Side-chain substitutions in a nanobody against a Halorhabdus Fic family protein

The target is a Fic family protein from Halorhabdus: MDTDDDLPTVEDVHTIHDEISETYDLKYPGVRDRFADEKVKQLLEKAREYDDDFRRAAVILRKLPSLHVFEDGNKRTAYLVVVEYLDRRNLEPAKSGEVVERVMRCRKRFSVEEIAEWLEDGSIDEDRLREE

The starting nanobody, numbered sequentially rather than by an antibody scheme, is: QVQLQESGGGLVQPGGSLRLSCAASGRTISDYHGSWFRQAPGKEREFVAVAKRYRGRTFYADSVQGRFTVSRDDAKNTVYLQMNSLKPEDTAVYYCAIGYIWNYENLLPYWGQGTQVTVSA

The two are predicted to dock like this:
Amino acid sequence: MDTDDDLPTVEDVHTIHDEISETYDLKYPGVRDRFADEKVKQLLEKAREYDDDFRRAAVILRKLPSLHVFEDGNKRTAYLVVVEYLDRRNLEPAKSGEVVERVMRCRKRFSVEEIAEWLEDGSIDEDRLREE
Amino acid sequence: QVQLQESGGGLVQPGGSLRLSCAASGRTISDYHGSWFRQAPGKEREFVAVAKRYRGRTFYADSVQGRFTVSRDDAKNTVYLQMNSLKPEDTAVYYCAIGYIWNYENLLPYWGQGTQVTVSA
Repeated sequence: MDTDDDLPTVEDVHTIHDEISETYDLKYPGVRDRFADEKVKQLLEKAREYDDDFRRAAVILRKLPSLHVFEDGNKRTAYLVVVEYLDRRNLEPAKSGEVVERVMRCRKRFSVEEIAEWLEDGSIDEDRLREE
Repeated sequence: QVQLQESGGGLVQPGGSLRLSCAASGRTISDYHGSWFRQAPGKEREFVAVAKRYRGRTFYADSVQGRFTVSRDDAKNTVYLQMNSLKPEDTAVYYCAIGYIWNYENLLPYWGQGTQVTVSA
């Protein structure tokens, strides 16, 4: 079982953010908290404690943007880190497109379990997905 | 700075074969997925195939599965697309793209200029 070899690294997070910065021309492409790398490492190690690929992805998706590693693009970076991780596992998120932005904005309203189910089969409580 | 150059396009009869090459400069492709897209006249650009950066994995659009083979030679910094059993509906401009993420076309940062493939009797 090689899940530990496939988990995202701090370098993956920065590399993906660099690509997003170039692709989207982010207004503030730099690092906001240069000491955040240890927090990212701790989050990734916490994700390793889950024994299911979608749960590992979900904890990263839910918590990584809140570490505020970057000045801009934290949610998009976290989502794409999760997409890359799942791809390493020969998996993909069940949903794509504009619904992803809605879930990312509302992610704190959902548990890790609920986000994992959304990643796996697209099931999510639409009533809690409303923007406020 | 980063440049991708496609080559190998041309005119071919139905049932024929072509091999496309995408030579990269400015960056080492070993860190990237290498993808092919195509755009037929009057249609949206569509995904064709990806040679993933890990484990020798590939993935293909349904329309080309079994006929096309994508590969990469990291030592030559080149991605290839072998196209066999070509059909008129394969007529398109074929684009090479590389990126750390492959499955979101709008996020791919580096693209070639394209090479024309025309399949006609």

All structures and effects on binding described here are computed rather than measured.

1. The first variant has tyrosine in place of Lys52, histidine in place of Arg53 and phenylalanine in place of Arg57, all in the binder's CDR2 loop. Lys52 and Arg53 form salt bridges with target Asp87 and Glu84, respectively, and Arg57 hydrogen-bonds to the backbone of target Arg88. With these substitutions, the binder ends up with weaker predicted binding. No reliable pose emerges, but removing positive charge beside acidic target residues is a plausible cause. The starting design is kept.

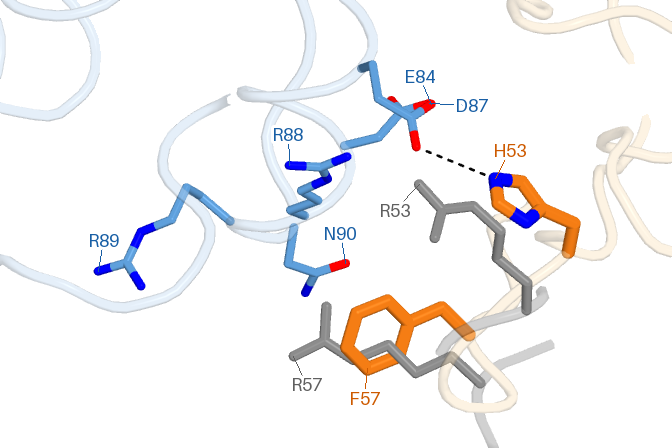
Phenylalanine in place of Arg57 and histidine in place of Arg53 are shown with target Glu84, Asp87 and Arg88, with old side chains gray, new ones orange and target residues blue. The close-ups each come from a single predicted structure, whose polar contacts are dashed; the discussion ignores those that don't recur across predictions.

2. This variant has lysine in place of Arg27 in CDR1, tyrosine in place of Arg55 in CDR2 and arginine in place of Asn103 in CDR3. Arg27 has no lasting contact, and Asn103 only grazes target Val83. Arg55 pairs with target Asp6 and bonds to the backbone of target Arg88, but lies near the like charge of target Arg89. In this binder, the substitutions greatly boost predicted binding. Tyr55 hydrogen-bonds to and rests against target Asp6, Arg103 forms salt bridges with target Asp87 and Glu92, and Lys27 stays unengaged. Relief of repulsion and new charge pairing may both contribute. All three substitutions are carried forward.

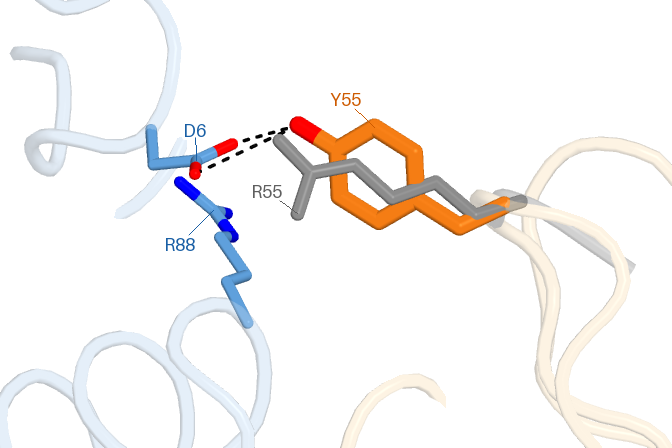
Tyrosine in place of Arg55 is shown with target Asp6 and Arg88.

3. Next come asparagine in place of Tyr32 in CDR1, phenylalanine in place of Tyr54 and proline in place of Tyr55 in CDR2. Tyr32 brushes target Glu19, Tyr54 hydrogen-bonds to the target's Glu84, Asp87 and Arg88 backbone, and Tyr55 engages target Asp6. The substitutions are predicted to leave the binder holding the target far less tightly. Phe54 still lies against target Asp87 and Arg88 but lacks a hydroxyl for hydrogen bonding, while Asn32 and Pro55 make no stable contact. The lost polar contacts probably matter, and proline may also strain the loop. Variant 2 remains the best design so far.

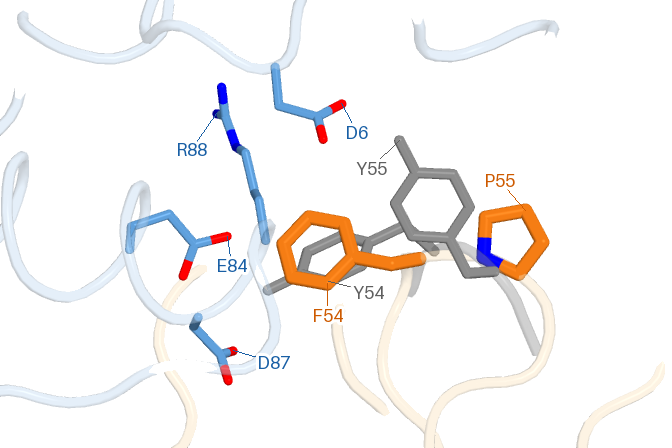
Phenylalanine in place of Tyr54 and proline in place of Tyr55 are shown with target Asp6, Glu84, Asp87 and Arg88.

4. This variant has glycine in place of Tyr55 and, in CDR3, phenylalanine in place of Tyr104 and alanine in place of Pro109. Tyr55 contacts target Asp6, Tyr104 hydrogen-bonds to target Tyr79, and Pro109 rests on target Glu19. The binder ends up binding worse in the prediction. Gly55 loses touch with the target, and Ala109 scarcely reaches it. Phe104 keeps the ring's packing against target Leu80 and Val83 but loses the hydrogen bond. Each substitution gives up some contact, so none can be singled out, and none is kept.

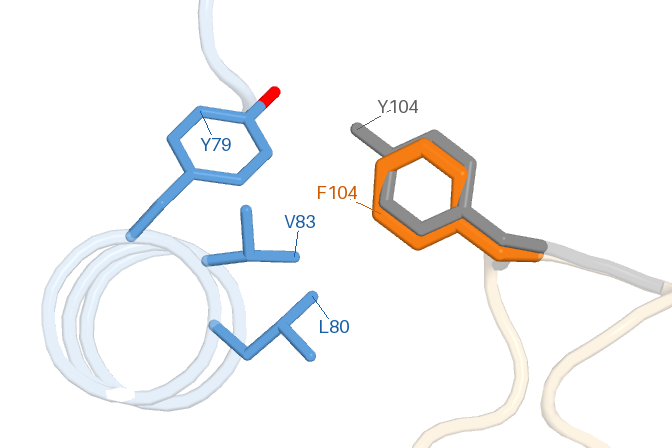
Phenylalanine in place of Tyr104 is shown with target Tyr79, Leu80 and Val83.

5. CDR3 receives tyrosine in place of Gly99 and leucine in place of Tyr100. Gly99 grazes target Glu19, while Tyr100 hydrogen-bonds to target Asp12 and lies on target Thr15 and Ile16. In this binder, the pair reduces predicted binding. Tyr99 finds no lasting partner, and Leu100 sits against target Ile16 and Glu19. Binder Lys27 gains salt bridges, but binder Tyr54 and Trp102 lose hydrogen bonds to target Glu84 and Asp87, respectively. These losses, with that of the Tyr100 hydroxyl, may outweigh the gains. Variant 2 stands.

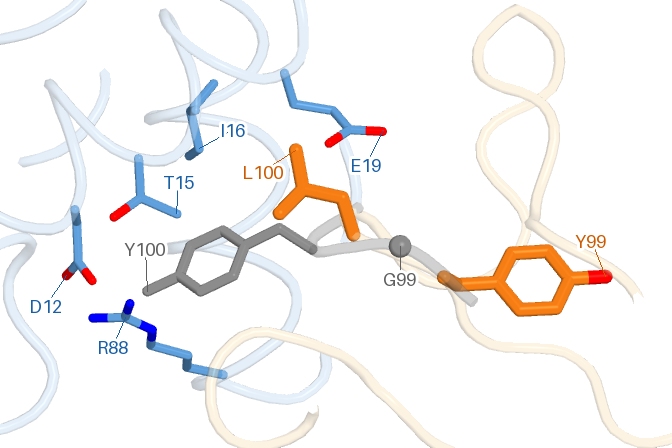
Leucine in place of Tyr100 and tyrosine in place of Gly99 are shown with target Asp12, Thr15, Ile16 and Glu19.

6. This variant has phenylalanine in place of Arg53, glutamine in place of Arg57 and glutamate in place of Arg103. Arg53 pairs with target Glu84, Arg57 touches target Arg88 and Asn90, and Arg103 pairs with target Asp87 and Glu92. These substitutions are expected to leave the binder binding far less tightly, and they are dropped. The complex cannot be modelled with confidence. A likely reason is that the binder loses salt bridges and presents a negative charge to an acidic patch.

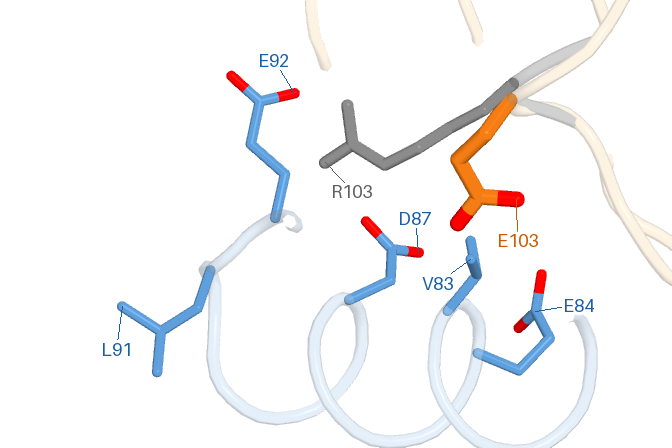
Glutamate in place of Arg103 is shown with target Glu84, Asp87 and Glu92.

7. CDR3 receives aspartate in place of Ile101 and tyrosine in place of Leu107. Ile101 lies against target Ile16 and Glu84, and Leu107 against target Thr23, Tyr24 and Leu80. With this pair, the binder ends up with better predicted binding. Its pose shifts, with Tyr107 settling on target Arg76, Tyr79 and Leu80 and Asp101 making only glancing contact. Binder Tyr32 gains a hydrogen bond to target Glu19, and binder His33 switches its bond from target Glu84 to Asp87. The benefit may come from the new seating as a whole. Both substitutions are carried forward.

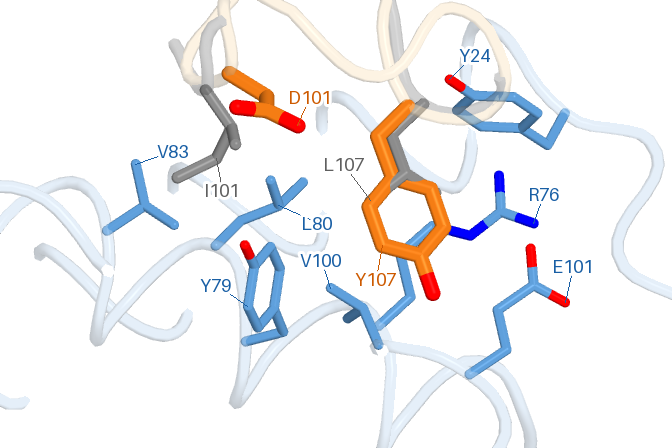
Tyrosine in place of Leu107 and aspartate in place of Ile101 are shown with target Arg76, Tyr79, Leu80 and Val83, with the old binder laid onto the new pose.

8. This variant has proline in place of Glu105, leucine in place of Tyr107 and alanine in place of Pro109, all in CDR3. Glu105 has no stable contact, Tyr107 covers target Arg76, Tyr79 and Leu80, and Pro109 now rests on target Thr23 and Tyr24. In this binder, the substitutions boost computed binding. Leu107 fits against target Tyr79 and Leu80, and its backbone hydrogen-bonds to target Tyr24. Binder Tyr100 gains contacts with target Glu19 and Leu80, although binder Arg57 loses a salt bridge. Neither Pro105 nor Ala109 steadily touches the target, so the contacts explain the gain only in part; loop shape or the removal of a negative charge may contribute. This becomes the best design so far.

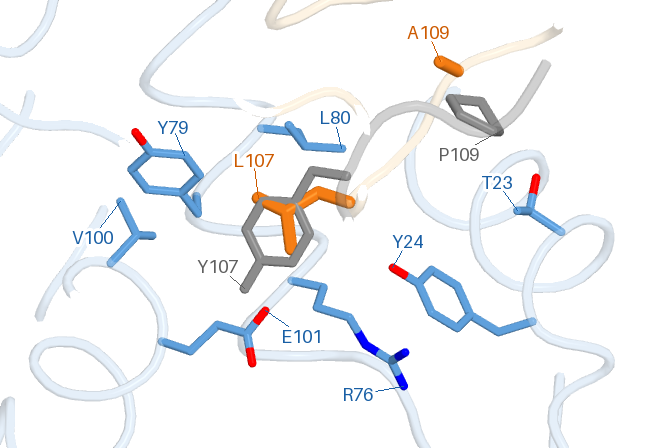
Leucine in place of Tyr107 and alanine in place of Pro109 are shown with target Thr23, Tyr24, Tyr79 and Leu80.

9. Next come asparagine in place of Tyr32, histidine in place of Tyr54 and, in CDR3, arginine in place of Tyr110. Tyr32 and Tyr110 hydrogen-bond to target Glu19, while Tyr54 bonds to target Glu84 and lies against target Asp87 and Arg88. The binder ends up with far worse predicted binding and no dependable pose. The replacements are polar, but probably cannot reproduce the way tyrosine combines a broad ring with a well-placed hydroxyl. Variant 8 is retained.

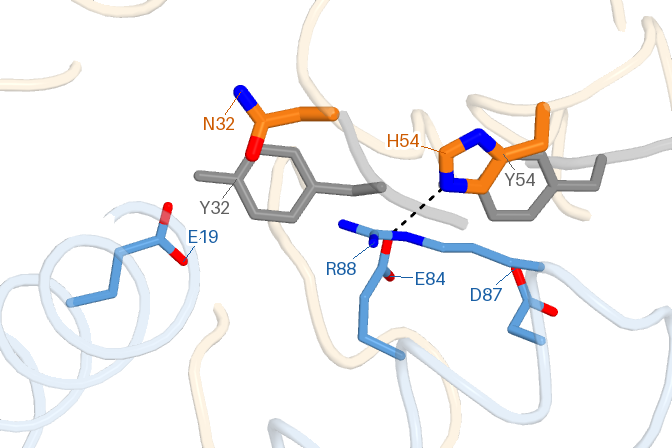
Histidine in place of Tyr54 and asparagine in place of Tyr32 are shown with target Glu19, Glu84, Asp87 and Arg88.

10. This variant restores starting residues, with arginine in place of Lys27, arginine in place of Tyr55 and asparagine in place of Arg103. Lys27 brushes target Glu19 and Glu22, and Tyr55 now lies on target Arg88 and Asn90. Arg103 runs along target Glu92 and Ser96 and bonds to the backbone of target Pro93. In this binder, the reversal sharply reduces predicted binding and is discarded. Its pose is too uncertain to interpret, but the result agrees with variant 2 and suggests that those substitutions, as a group, still matter after the shift in pose.

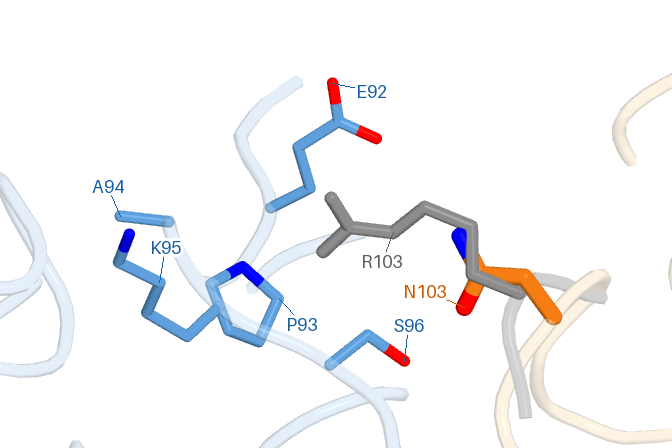
Asparagine in place of Arg103 is shown with target Glu92, Pro93 and Ser96, with the variant laid onto the earlier design's pose.

11. The binder receives phenylalanine in place of Tyr55 and, in CDR3, asparagine in place of Tyr104 and aspartate in place of Asn106. Tyr55 bonds to the backbone of target Arg88, Tyr104 lies on target Gly97 and Glu101 and bonds to the latter, and the Asn106 backbone bonds to target Tyr24. By prediction, the substitutions leave the binder binding less tightly. Phe55 keeps its packing without the hydrogen bond, Asn104 bonds instead to the target's Tyr79 and Gly97 backbone, and Asp106 preserves the backbone contact. The missing hydroxyl, the lost ring or the added negative charge could each be responsible. Variant 8 stands.

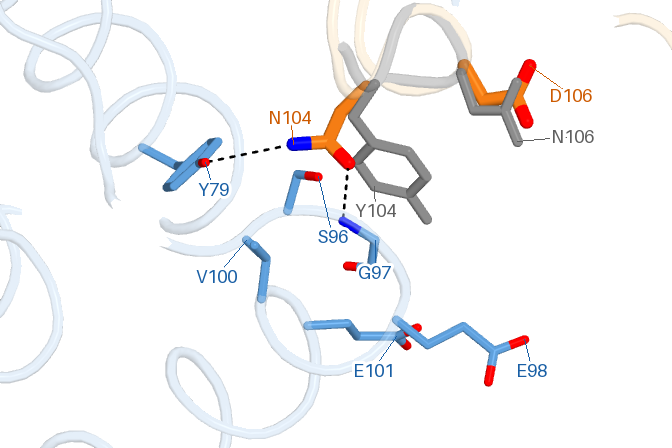
Asparagine in place of Tyr104 and aspartate in place of Asn106 are shown with target Tyr79, Ser96, Gly97 and Glu101.

12. This variant has histidine in place of both Tyr100 and Leu107. Tyr100 nestles against target Ile16, Glu19 and Leu80 and hydrogen-bonds to the glutamate, while Leu107 contacts target Tyr24, Tyr79 and Leu80. With the histidines, the binder ends up binding far worse in the model, and they are not kept. No trustworthy pose is found, but histidine is plausibly too polar for the hydrophobic surface around target Leu80.

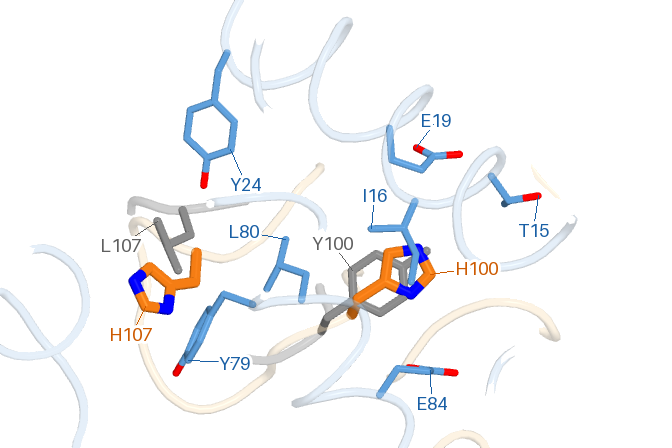
Histidines in place of Tyr100 and Leu107 are shown with target Ile16, Glu19, Tyr79 and Leu80.

13. CDR3 receives asparagine in place of Tyr100, arginine in place of Trp102 and tyrosine in place of Leu108. Tyr100 covers target Ile16, Glu19 and Leu80, Trp102 grazes target Glu92, and Leu108 fits against target Glu19, Thr23 and Leu80. In this binder, the substitutions greatly reduce predicted binding, and the pose is unresolved. Asparagine may cover too little surface, and Tyr108 may crowd its site. The variants with leucine, histidine or asparagine at position 100 all fare worse, which suggests a preference for tyrosine, although each carries other substitutions. Variant 8 is retained.

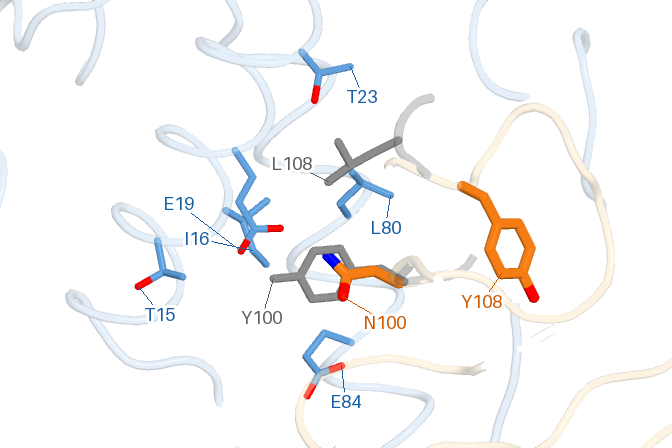
Asparagine in place of Tyr100 and tyrosine in place of Leu108 are shown with target Ile16, Glu19, Thr23 and Leu80, with the variant laid onto the earlier design's pose.

14. This variant has glycine in place of Tyr32 and asparagine in place of Arg53. Tyr32 rests on and hydrogen-bonds to target Glu19, and Arg53 forms a salt bridge with target Glu84. The pair is expected to leave the binder holding the target much less tightly, and is set aside. New contacts cannot be assigned reliably, but glycine has no side chain and asparagine no charge, so the hold on both glutamates probably suffers.

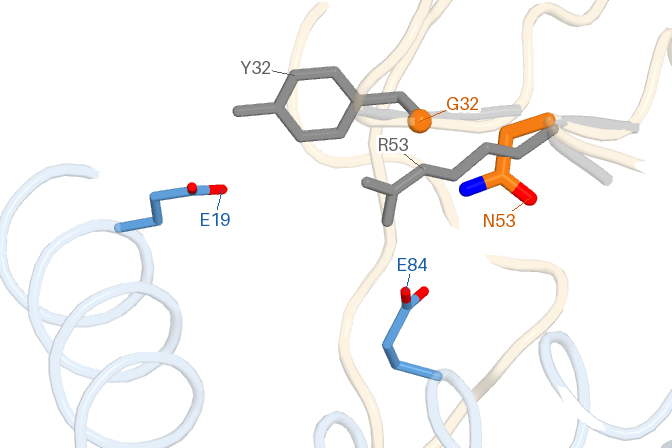
Asparagine in place of Arg53 and glycine in place of Tyr32 are shown with target Glu19 and Glu84, with the variant laid onto the earlier design's pose.

15. The binder receives arginine in place of Tyr55, isoleucine in place of Asp101 and asparagine in place of Arg103. Tyr55 contacts target Arg88 and Asn90, Asp101 lies against target Val83, and Arg103 engages target Glu92, Pro93 and Ser96. The binder ends up with far weaker predicted binding and no well-defined pose, so the substitutions are dropped. Variant 10 also contains Arg55 and Asn103, which points to that pair without separating its members or establishing the role of position 101.

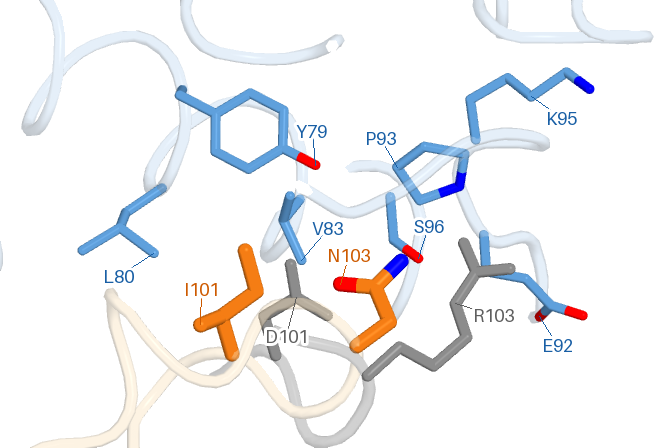
Asparagine in place of Arg103 and isoleucine in place of Asp101 are shown with target Val83, Glu92, Pro93 and Ser96.

Variant 8 is the best design overall, with a confidently modelled interface and far better predicted binding than the starting nanobody. It differs from the start by Lys27, Tyr55, Asp101, Arg103, Pro105 and Ala109.

Its sequence is: QVQLQESGGGLVQPGGSLRLSCAASGKTISDYHGSWFRQAPGKEREFVAVAKRYYGRTFYADSVQGRFTVSRDDAKNTVYLQMNSLKPEDTAVYYCAIGYDWRYPNLLAYWGQGTQVTVSA

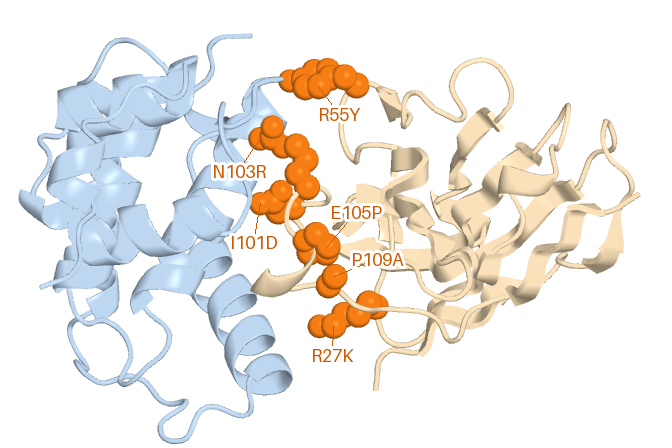
The whole final complex is shown with the target pale blue, the binder pale orange and the side chains that differ from the start as orange spheres.

The predictions favor a binder that meets this target's acidic residues with positive charges and tyrosine hydroxyls. Binder Lys52 and Arg53 pair with target Asp87 and Glu84, and Arg103 reaches the target loop around Glu92. Tyrosines at binder positions 32, 54, 100, 104 and 110 hydrogen-bond to target glutamates, most adding ring packing. Beside the target's Arg88 and Arg89, the favored designs carry a neutral tyrosine at position 55, while the hydrophobic patch around target Leu80 suits binder Tyr100, Leu107 and Leu108.

The predictions disfavor stripping positive charge from binder positions 52, 53 and 103, removing rings or hydroxyls from the contacting tyrosines, and placing smaller polar side chains over the hydrophobic patch. Because every variant combines substitutions, these preferences are firmer for groups of residues than for any single position.